An asparagine in a loop of carbonate dehydratase, the target here, lies at the center of the site described below, where the starting nanobody hydrogen bonds to both its side chain and its backbone. Beside it runs a stretch of mostly nonpolar strand residues, bordered by charged loops. All structures and binding outcomes that follow come from computation, not from measurement.

Target sequence: MIRKNPTGDLPVIAESAYIDHTAIICGKVVIGENVFVGPYAVIRADEVDDTGSMQPITIGCNSNIQDGVVIHSKSGAAVTIGEFSSIAHRSIVHGPCVVGDRVFIGFNSVLFNCVVGNGSVVRHNSVVDGRDLPENFYVPSTTRIGPLTDLSQFPPVSISASEFSEDVAHTNIDLVKGYKALQNEF

Starting nanobody: QVQLVESGGGLVQAGGSLRLSCAVSGRTDEVRAVGWFRQAPGKEREFVAGINLSLGNTYVADSAKGRFTISRDNAKNSVYLQMDSLKPEDTALYYCAASRELLMDLSGPESKYDYWGQGTQVTVSS

Predicted complex (target, then binder):
């Protein structure tokens, strides 16, 4: 379902993107080319700042928002997700938040008030809250990263982790093509 | 729990330069963005320049673009406003302000800035 927010903003969605019919896209949302939005995903931009303004939720080309993902923001703050990035099953991305290019956010993970640098891999069931991650940063599963977390103790992104991230991104681009072809048969 | 102290104000002749400093203390880990605002007599407070501390990106208001530069020194927990080619119109009380959140629009409403300093006076004479 694609709908306006109370201030009358309607999502702007590239024609080549695939939006599952069960997904909810509401308000000031911009979705780029070849983006996959899976079943029961919620992308909702409807909160304004004190002046009545809001910045968009923006999803870059070739990225994927997997099933059950929630993307929302407060007080008009932006969410930006770059290109070739994957937000995996049941994760929450809550603005203000910047996710770079070629990032993998693992299952059931939470991002808030943070920057995740390009090429980073955040493994499953992890929380990044109030802390910025540099490029090519690796967060193991079940990790809490907050404002005071010592980032020097984390292992580097391995080649296998980067390859996995790239494989997920490209698999979902292929799914966009497949689902778009199926839509043409209905 | 975050304190901001401005310094470096004073009297300067038109065409001159000043460097304002904002010292951040207390829970400095909570500060994600810093902005400079100014208020001239009889006017509303207005945004001058801002910086996201981790990202390093900056924004300078049109009235100061090309003349003012904002920068940071993480080792000193300080943010600086370098003001060059000063004009009498720049005369104002200058405030440093800090946000607990990333600001995609640094010039956004004042309510996005959680902590405020007392201000430092800049007076530019003809």
């Amino acid at each position: 379902m694609i709908r306006k927010n109370p201030t009358g903003d309607l999502p702007v969605i590239a024609e080549s993107a695939y939006i599952d019919h069960t997904a909810i896209i509401c308000g000031k949302v911009v979705i780029g080319e070849n983006v996959f939005v899976g079943p029961y995903a919620v992308i909702r931009a409807d909160e304004v700042d004190d002046t009545g303004s809001m910045q968009p939720i923006t999803i870059g080309c070739n990225s994927n928002i997997q099933d059950g993902v929630v993307i929302h923001s407060k007080s008009g703050a932006a969410v930006t997700i770059g290109e070739f990035s994957s937000i995996a099953h049941r994760s929450i991305v809550h603005g203000p938040c910047v996710v770079g290019d070629r990032v993998f956010i693992g299952f059931n993970s939470v991002l808030f008030n943070c920057v995740v640098g390009n090429g980073s891999v955040v493994r499953h069931n992890s929380v990044v809250d109030g802390r910025d991650l540099p490029e090519n940063f690796y967060v193991p599963s079940t990790t809490r990263i907050g404002p005071l977390t010592d980032l020097s103790q984390f292992p580097p992104v391995s080649i296998s982790a980067s390859e996995f991230s790239e494989d997920v991104a490209h698999t979902n681009i292929d799914l966009v093509k497949g689902y778009k072809a199926l839509q043409n048969e209905f | 729990q975050v304190q901001l102290v401005e310094s470096g104000g004073g009297l300067v002749q038109a065409g001159g330069s000043l460097r304002l400093s904002c010292a951040v203390s207390g829970r400095t880990d909570e500060v994600r963005a810093v902005g400079w605002f100014r208020q001239a007599p009889g006017k509303e407070r207005e945004f001058v320049a801002g910086i996201n501390l981790s990202l390093g990106n900056t924004y300078v208001a049109d009235s100061a673009k090309g003349r003012f530069t904002i920068s940071r020194d993480n080792a000193k927990n300080s943010v600086y406003l370098q003001m060059d080619s000063l004009k009498p119109e720049d005369t104002a009380l200058y405030y440093c302000a800090a946000s607990r959140e990333l600001l995609m629009d640094l010039s956004g409403p004042e309510s996005k800035y959680d902590y405020w300093g007392q201000g430092t006076q800049v007076t530019v004479s003809s």

Positions are counted sequentially along each chain, not by an antibody numbering scheme. Every substitution is in the binder, and each candidate is compared with the working design, the best one so far.

The first candidate changes L to M at position 55 in CDR2, where leucine rests against the target's V115. The modelled interface deteriorates sharply. No reliable binding arrangement emerges. Methionine is also hydrophobic, so this spot may depend on leucine's compact, branched shape.

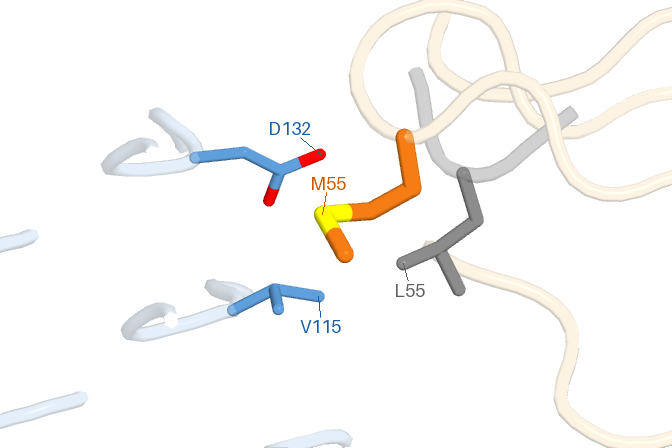
L to M at position 55 near the target's V115 and D132, with the old side chain gray, the new one orange and target residues blue. These views use one predicted model apiece and draw its polar contacts as dashes; the discussion ignores those that don't recur across predictions.

K to S at position 112 alters a CDR3 lysine that hydrogen bonds to the backbone of the target's S75. This is computed to be unfavorable. The variant cannot be placed with confidence, plausibly because serine is too short to reach that backbone.

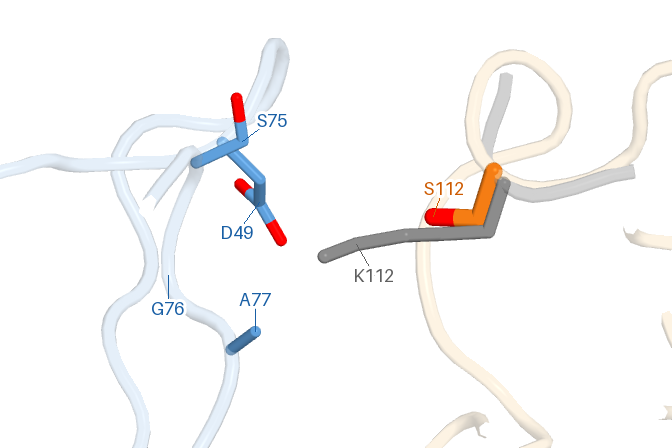
K to S at position 112, with the target's D49, S75, G76 and A77.

Another candidate combines L to S at position 55, L to Y at position 102 and S to Y at position 111. Both leucines touch the target's V115, and L102 makes a backbone hydrogen bond to its N113. The binder's S111 hydrogen bonds to the target's D50. The modelled interface deteriorates greatly. Its geometry is left uncertain, and lost nonpolar contact cannot be separated from possible crowding by the tyrosines.

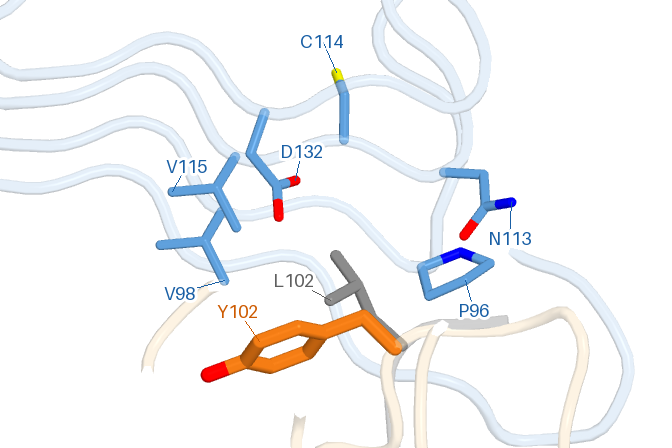
L to Y at position 102, overlaid on the earlier pose, with the target's P96, V98, N113, C114, V115 and D132.

In CDR3, D to S at position 105 replaces an aspartate that only grazes the target's Q55. The substitution is computed to be unfavorable. No dependable pose results, which so faint a contact does not explain; the aspartate might help shape its own loop.

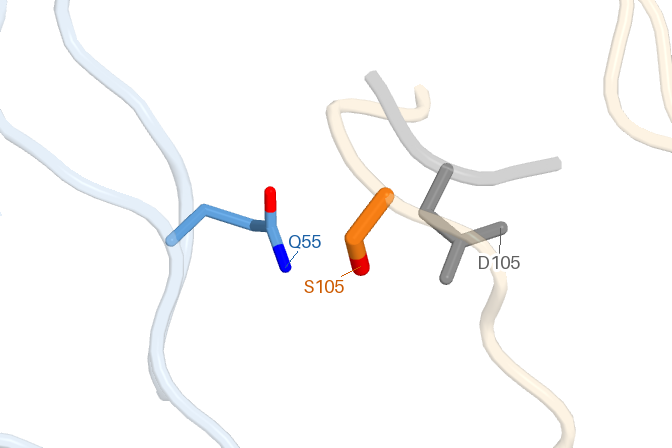
D to S at position 105, beside the target's Q55.

R to K at position 27 comes together with S to F at position 54 and L to F at position 55. On the target, R27 brushes L148, S54 hydrogen bonds to D132, and L55 meets V115. The combination is computed to be strongly unfavorable. Its placement is unresolved. Adjacent aromatic rings may be too bulky here, and phenylalanine cannot replace serine's hydroxyl, but no substitution is isolated.

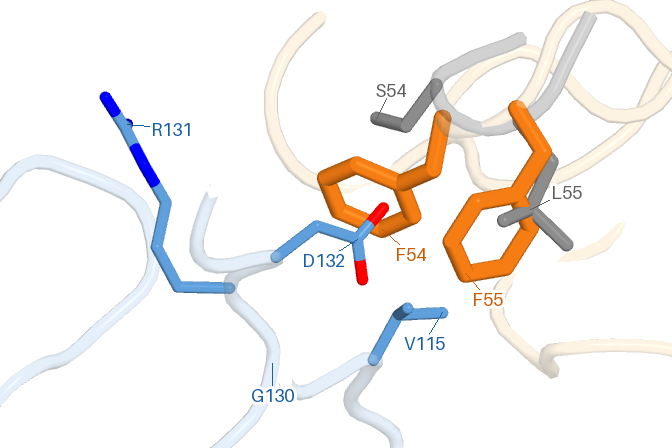
S to F at position 54 and L to F at position 55, overlaid on the earlier pose, with the target's V115, G130, R131 and D132.

E to Y at position 101 changes a CDR3 glutamate that forms a salt bridge with the target's K74 and lies against its P96 and N113. The modelled interface improves, and this becomes the working design. Tyrosine still touches those residues and also reaches the target's F112. Elsewhere, the binder's D29 gains contact with P147, and its K112 takes over from P109 against D49. A broad ring on the proline and phenylalanine is probably worth more than an exposed salt bridge.

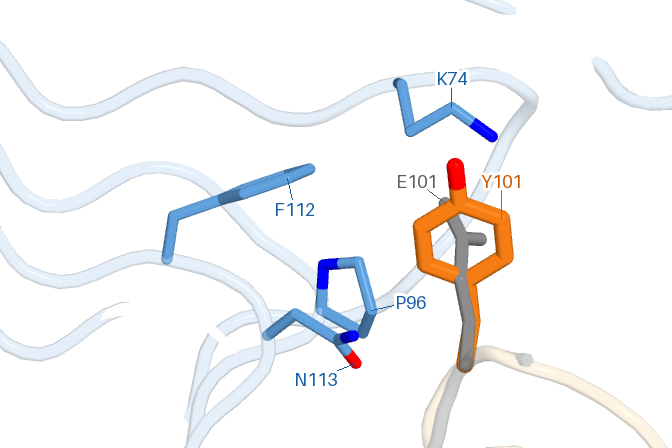
E to Y at position 101, among the target's K74, P96, F112 and N113.

The next candidate carries R to V at position 27, D to N at position 105 and S to N at position 111. R27 now has no persistent target contact, D105 skims the target's Q55, and S111 bonds to its D50. The modelled interface deteriorates severely. With no trustworthy pose, a disturbed bond to D50 is only one possible cause.

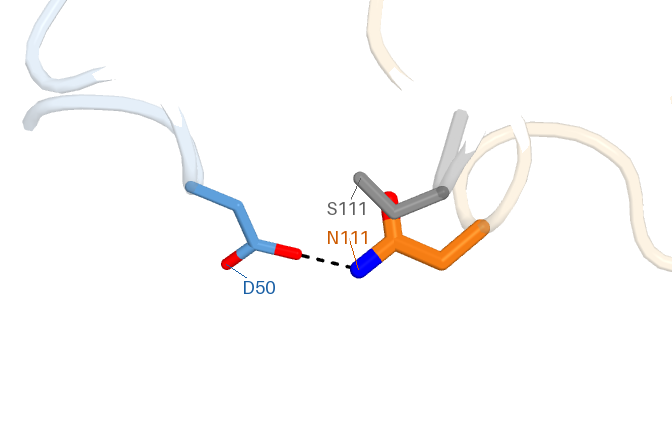
S to N at position 111, beside the target's D50.

Y to S at position 101 exchanges the ring lying against the target's K74, P96, F112 and N113 for a small side chain. This is computed to be highly unfavorable. The binder no longer settles convincingly on the site. Serine retains a hydroxyl, so tyrosine's size and ring surface are likely what matter.

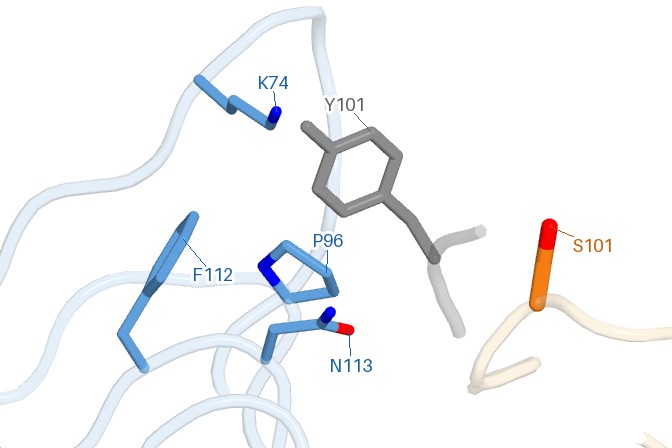
Y to S at position 101, with the target's K74, P96, F112 and N113.

D to P at position 29 and E to L at position 30, both in CDR1, accompany R to F at position 100 in CDR3. D29 touches the target's P147 and L148, E30 has no lasting contact, and R100 bonds through its backbone to the target's N113. The set is computed to be favorable and is carried forward. P29 sits against L148, L30 reaches P147, and F100 preserves the backbone bond, while the binder's S54 keeps only its hydrogen bond to D132. Nonpolar side chains plausibly suit the P147 and L148 patch better than acids, though the gain belongs to the group.

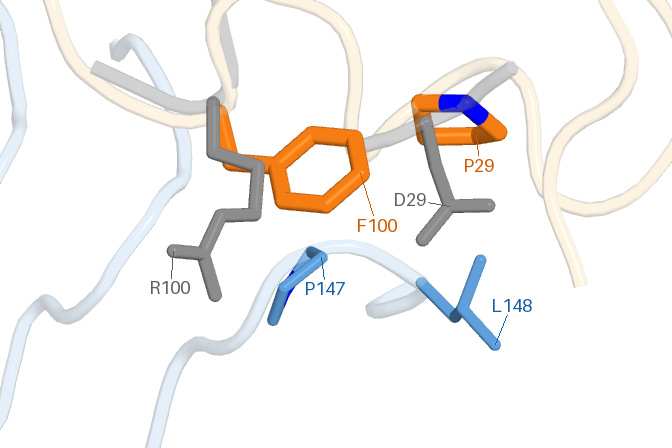
D to P at position 29 and R to F at position 100, with the target's P147 and L148.

A further candidate has R to G at position 27, F to R at position 100 and Y to N at position 101. R27 is marginally in touch with the target's L148, F100 bonds to its N113, and Y101 covers its P96, F112 and N113. The modelled interface deteriorates markedly. G27 makes no stable contact, and R100 and N101 merely brush N113. Loss of the tyrosine ring is a reasonable suspect, given the serine result, but is not tested alone here.

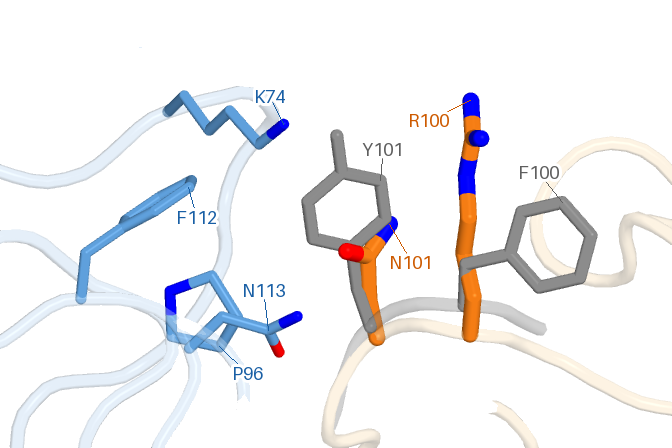
F to R at position 100 and Y to N at position 101, with the target's K74, P96, F112 and N113.

S to N at position 54, L to Y at position 102 and S to K at position 111 are made together. The serines bond to the target's D132 and D50 respectively, and L102 nestles among its P96, N113, C114 and V115. The outcome is computed to be very unfavorable. No clear binding mode appears. Each replacement is larger, so any of them could crowd a close fit.

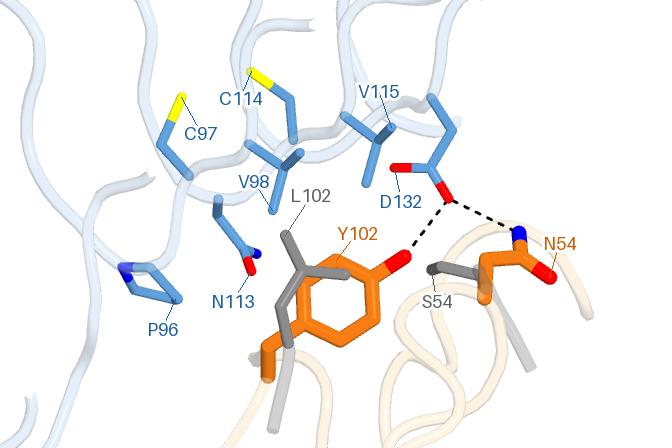
S to N at position 54 and L to Y at position 102, with the target's P96, C97, V98, N113, C114, V115 and D132.

S to K at position 54 is joined by F to Y at position 100 and L to K at position 102. The old residues supply the bond to the target's D132, backbone bonds to its N113 and contact around its V115. Here the modelled interface deteriorates by a wide margin. The pose is undetermined. Burying a charge at 102 could be costly, although the other substitutions may contribute.

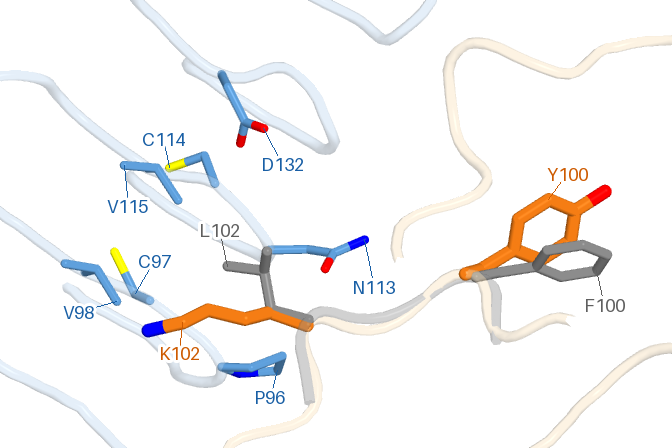
F to Y at position 100 and L to K at position 102, overlaid on the earlier pose, with the target's P96, C97, V98, N113, C114, V115 and D132.

N to S at position 52 affects a CDR2 residue with no consistent target contact. The modelled interface improves, and the working design takes on the serine. It too stays clear of the target, so contacts do not explain the gain; an effect on loop shape is possible.

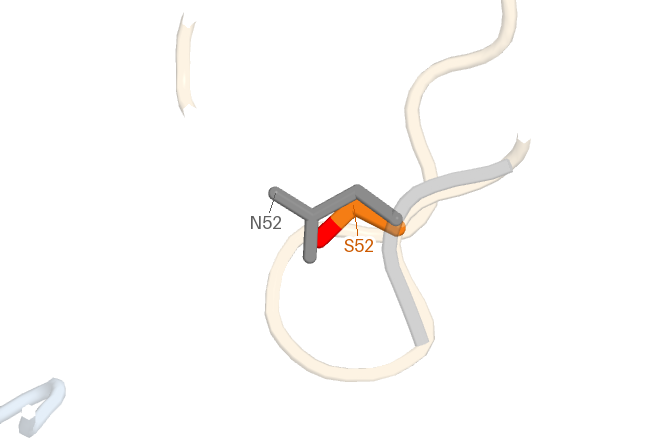
N to S at position 52, with no target residue near enough to draw.

On its own, S to K at position 54 replaces the serine bonded to the target's D132. This is computed to be strongly unfavorable. Lysine leans on D132 without a hydrogen bond or salt bridge. The binder's D105 gains a hydrogen bond to Q55, while its L102 loses contact with C97. Despite the complementary charge, lysine seems too long for this spot.

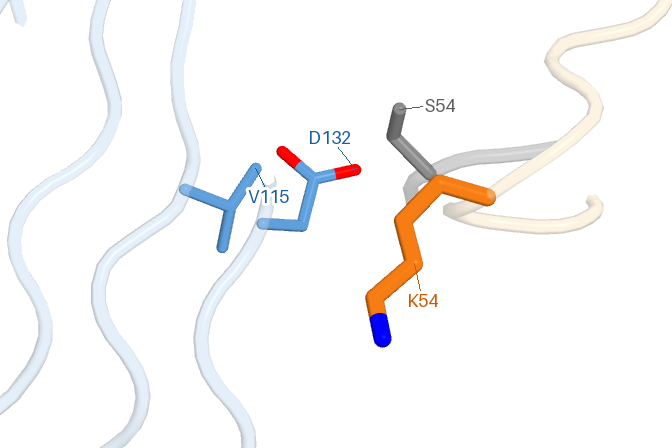
S to K at position 54, with the target's V115 and D132.

F to L at position 100 changes a residue whose backbone bonds to the target's N113. The modelled interface is essentially unchanged, and the working design keeps phenylalanine. Leucine makes the same bond, suggesting that the ring is dispensable.

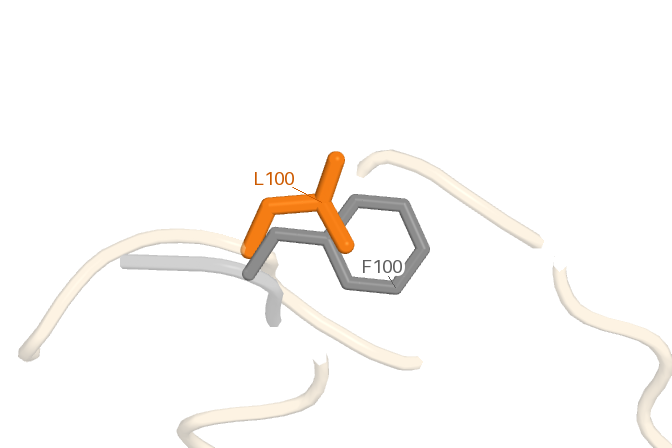
F to L at position 100, with no target residue near enough to draw.

The best design overall differs from the start by P29, L30, S52, F100 and Y101. It is predicted to be far better, with moderate confidence in the modelled interface.

Final nanobody: QVQLVESGGGLVQAGGSLRLSCAVSGRTPLVRAVGWFRQAPGKEREFVAGISLSLGNTYVADSAKGRFTISRDNAKNSVYLQMDSLKPEDTALYYCAASFYLLMDLSGPESKYDYWGQGTQVTVSS

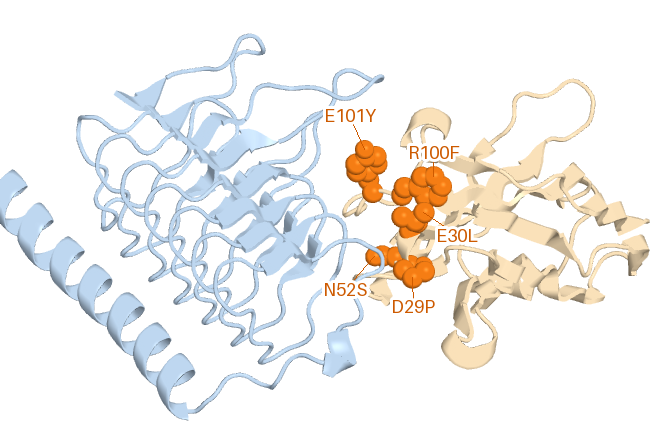
The final complex, with the target pale blue, the binder pale orange and side chains that differ from the start as orange spheres.

Against this target, the predictions favor a binder that holds N113 through the backbone at positions 100 and 102 and through R32, which also forms a salt bridge with D132; position 32 itself is untested. They favor a broad ring such as tyrosine at 101, over the target's P96 and F112. L102 and the untested M104 cover the adjoining nonpolar strand, and position 100 accepts phenylalanine or leucine. Nonpolar residues at 29 and 30 suit the target's L148 and P147, on the evidence of a combined change.

Small serines at 54 and 111 supply the hydrogen bonds to the target's D132 and D50, and serine is preferred to asparagine at 52. The binder's L55, D105 and K112 are best retained, even without prominent contacts in the final model. The predictions argue against a small polar residue at 101 and a long lysine at 54. Larger or charged replacements at 102 and 111 also fare poorly, though these are seen only in combinations.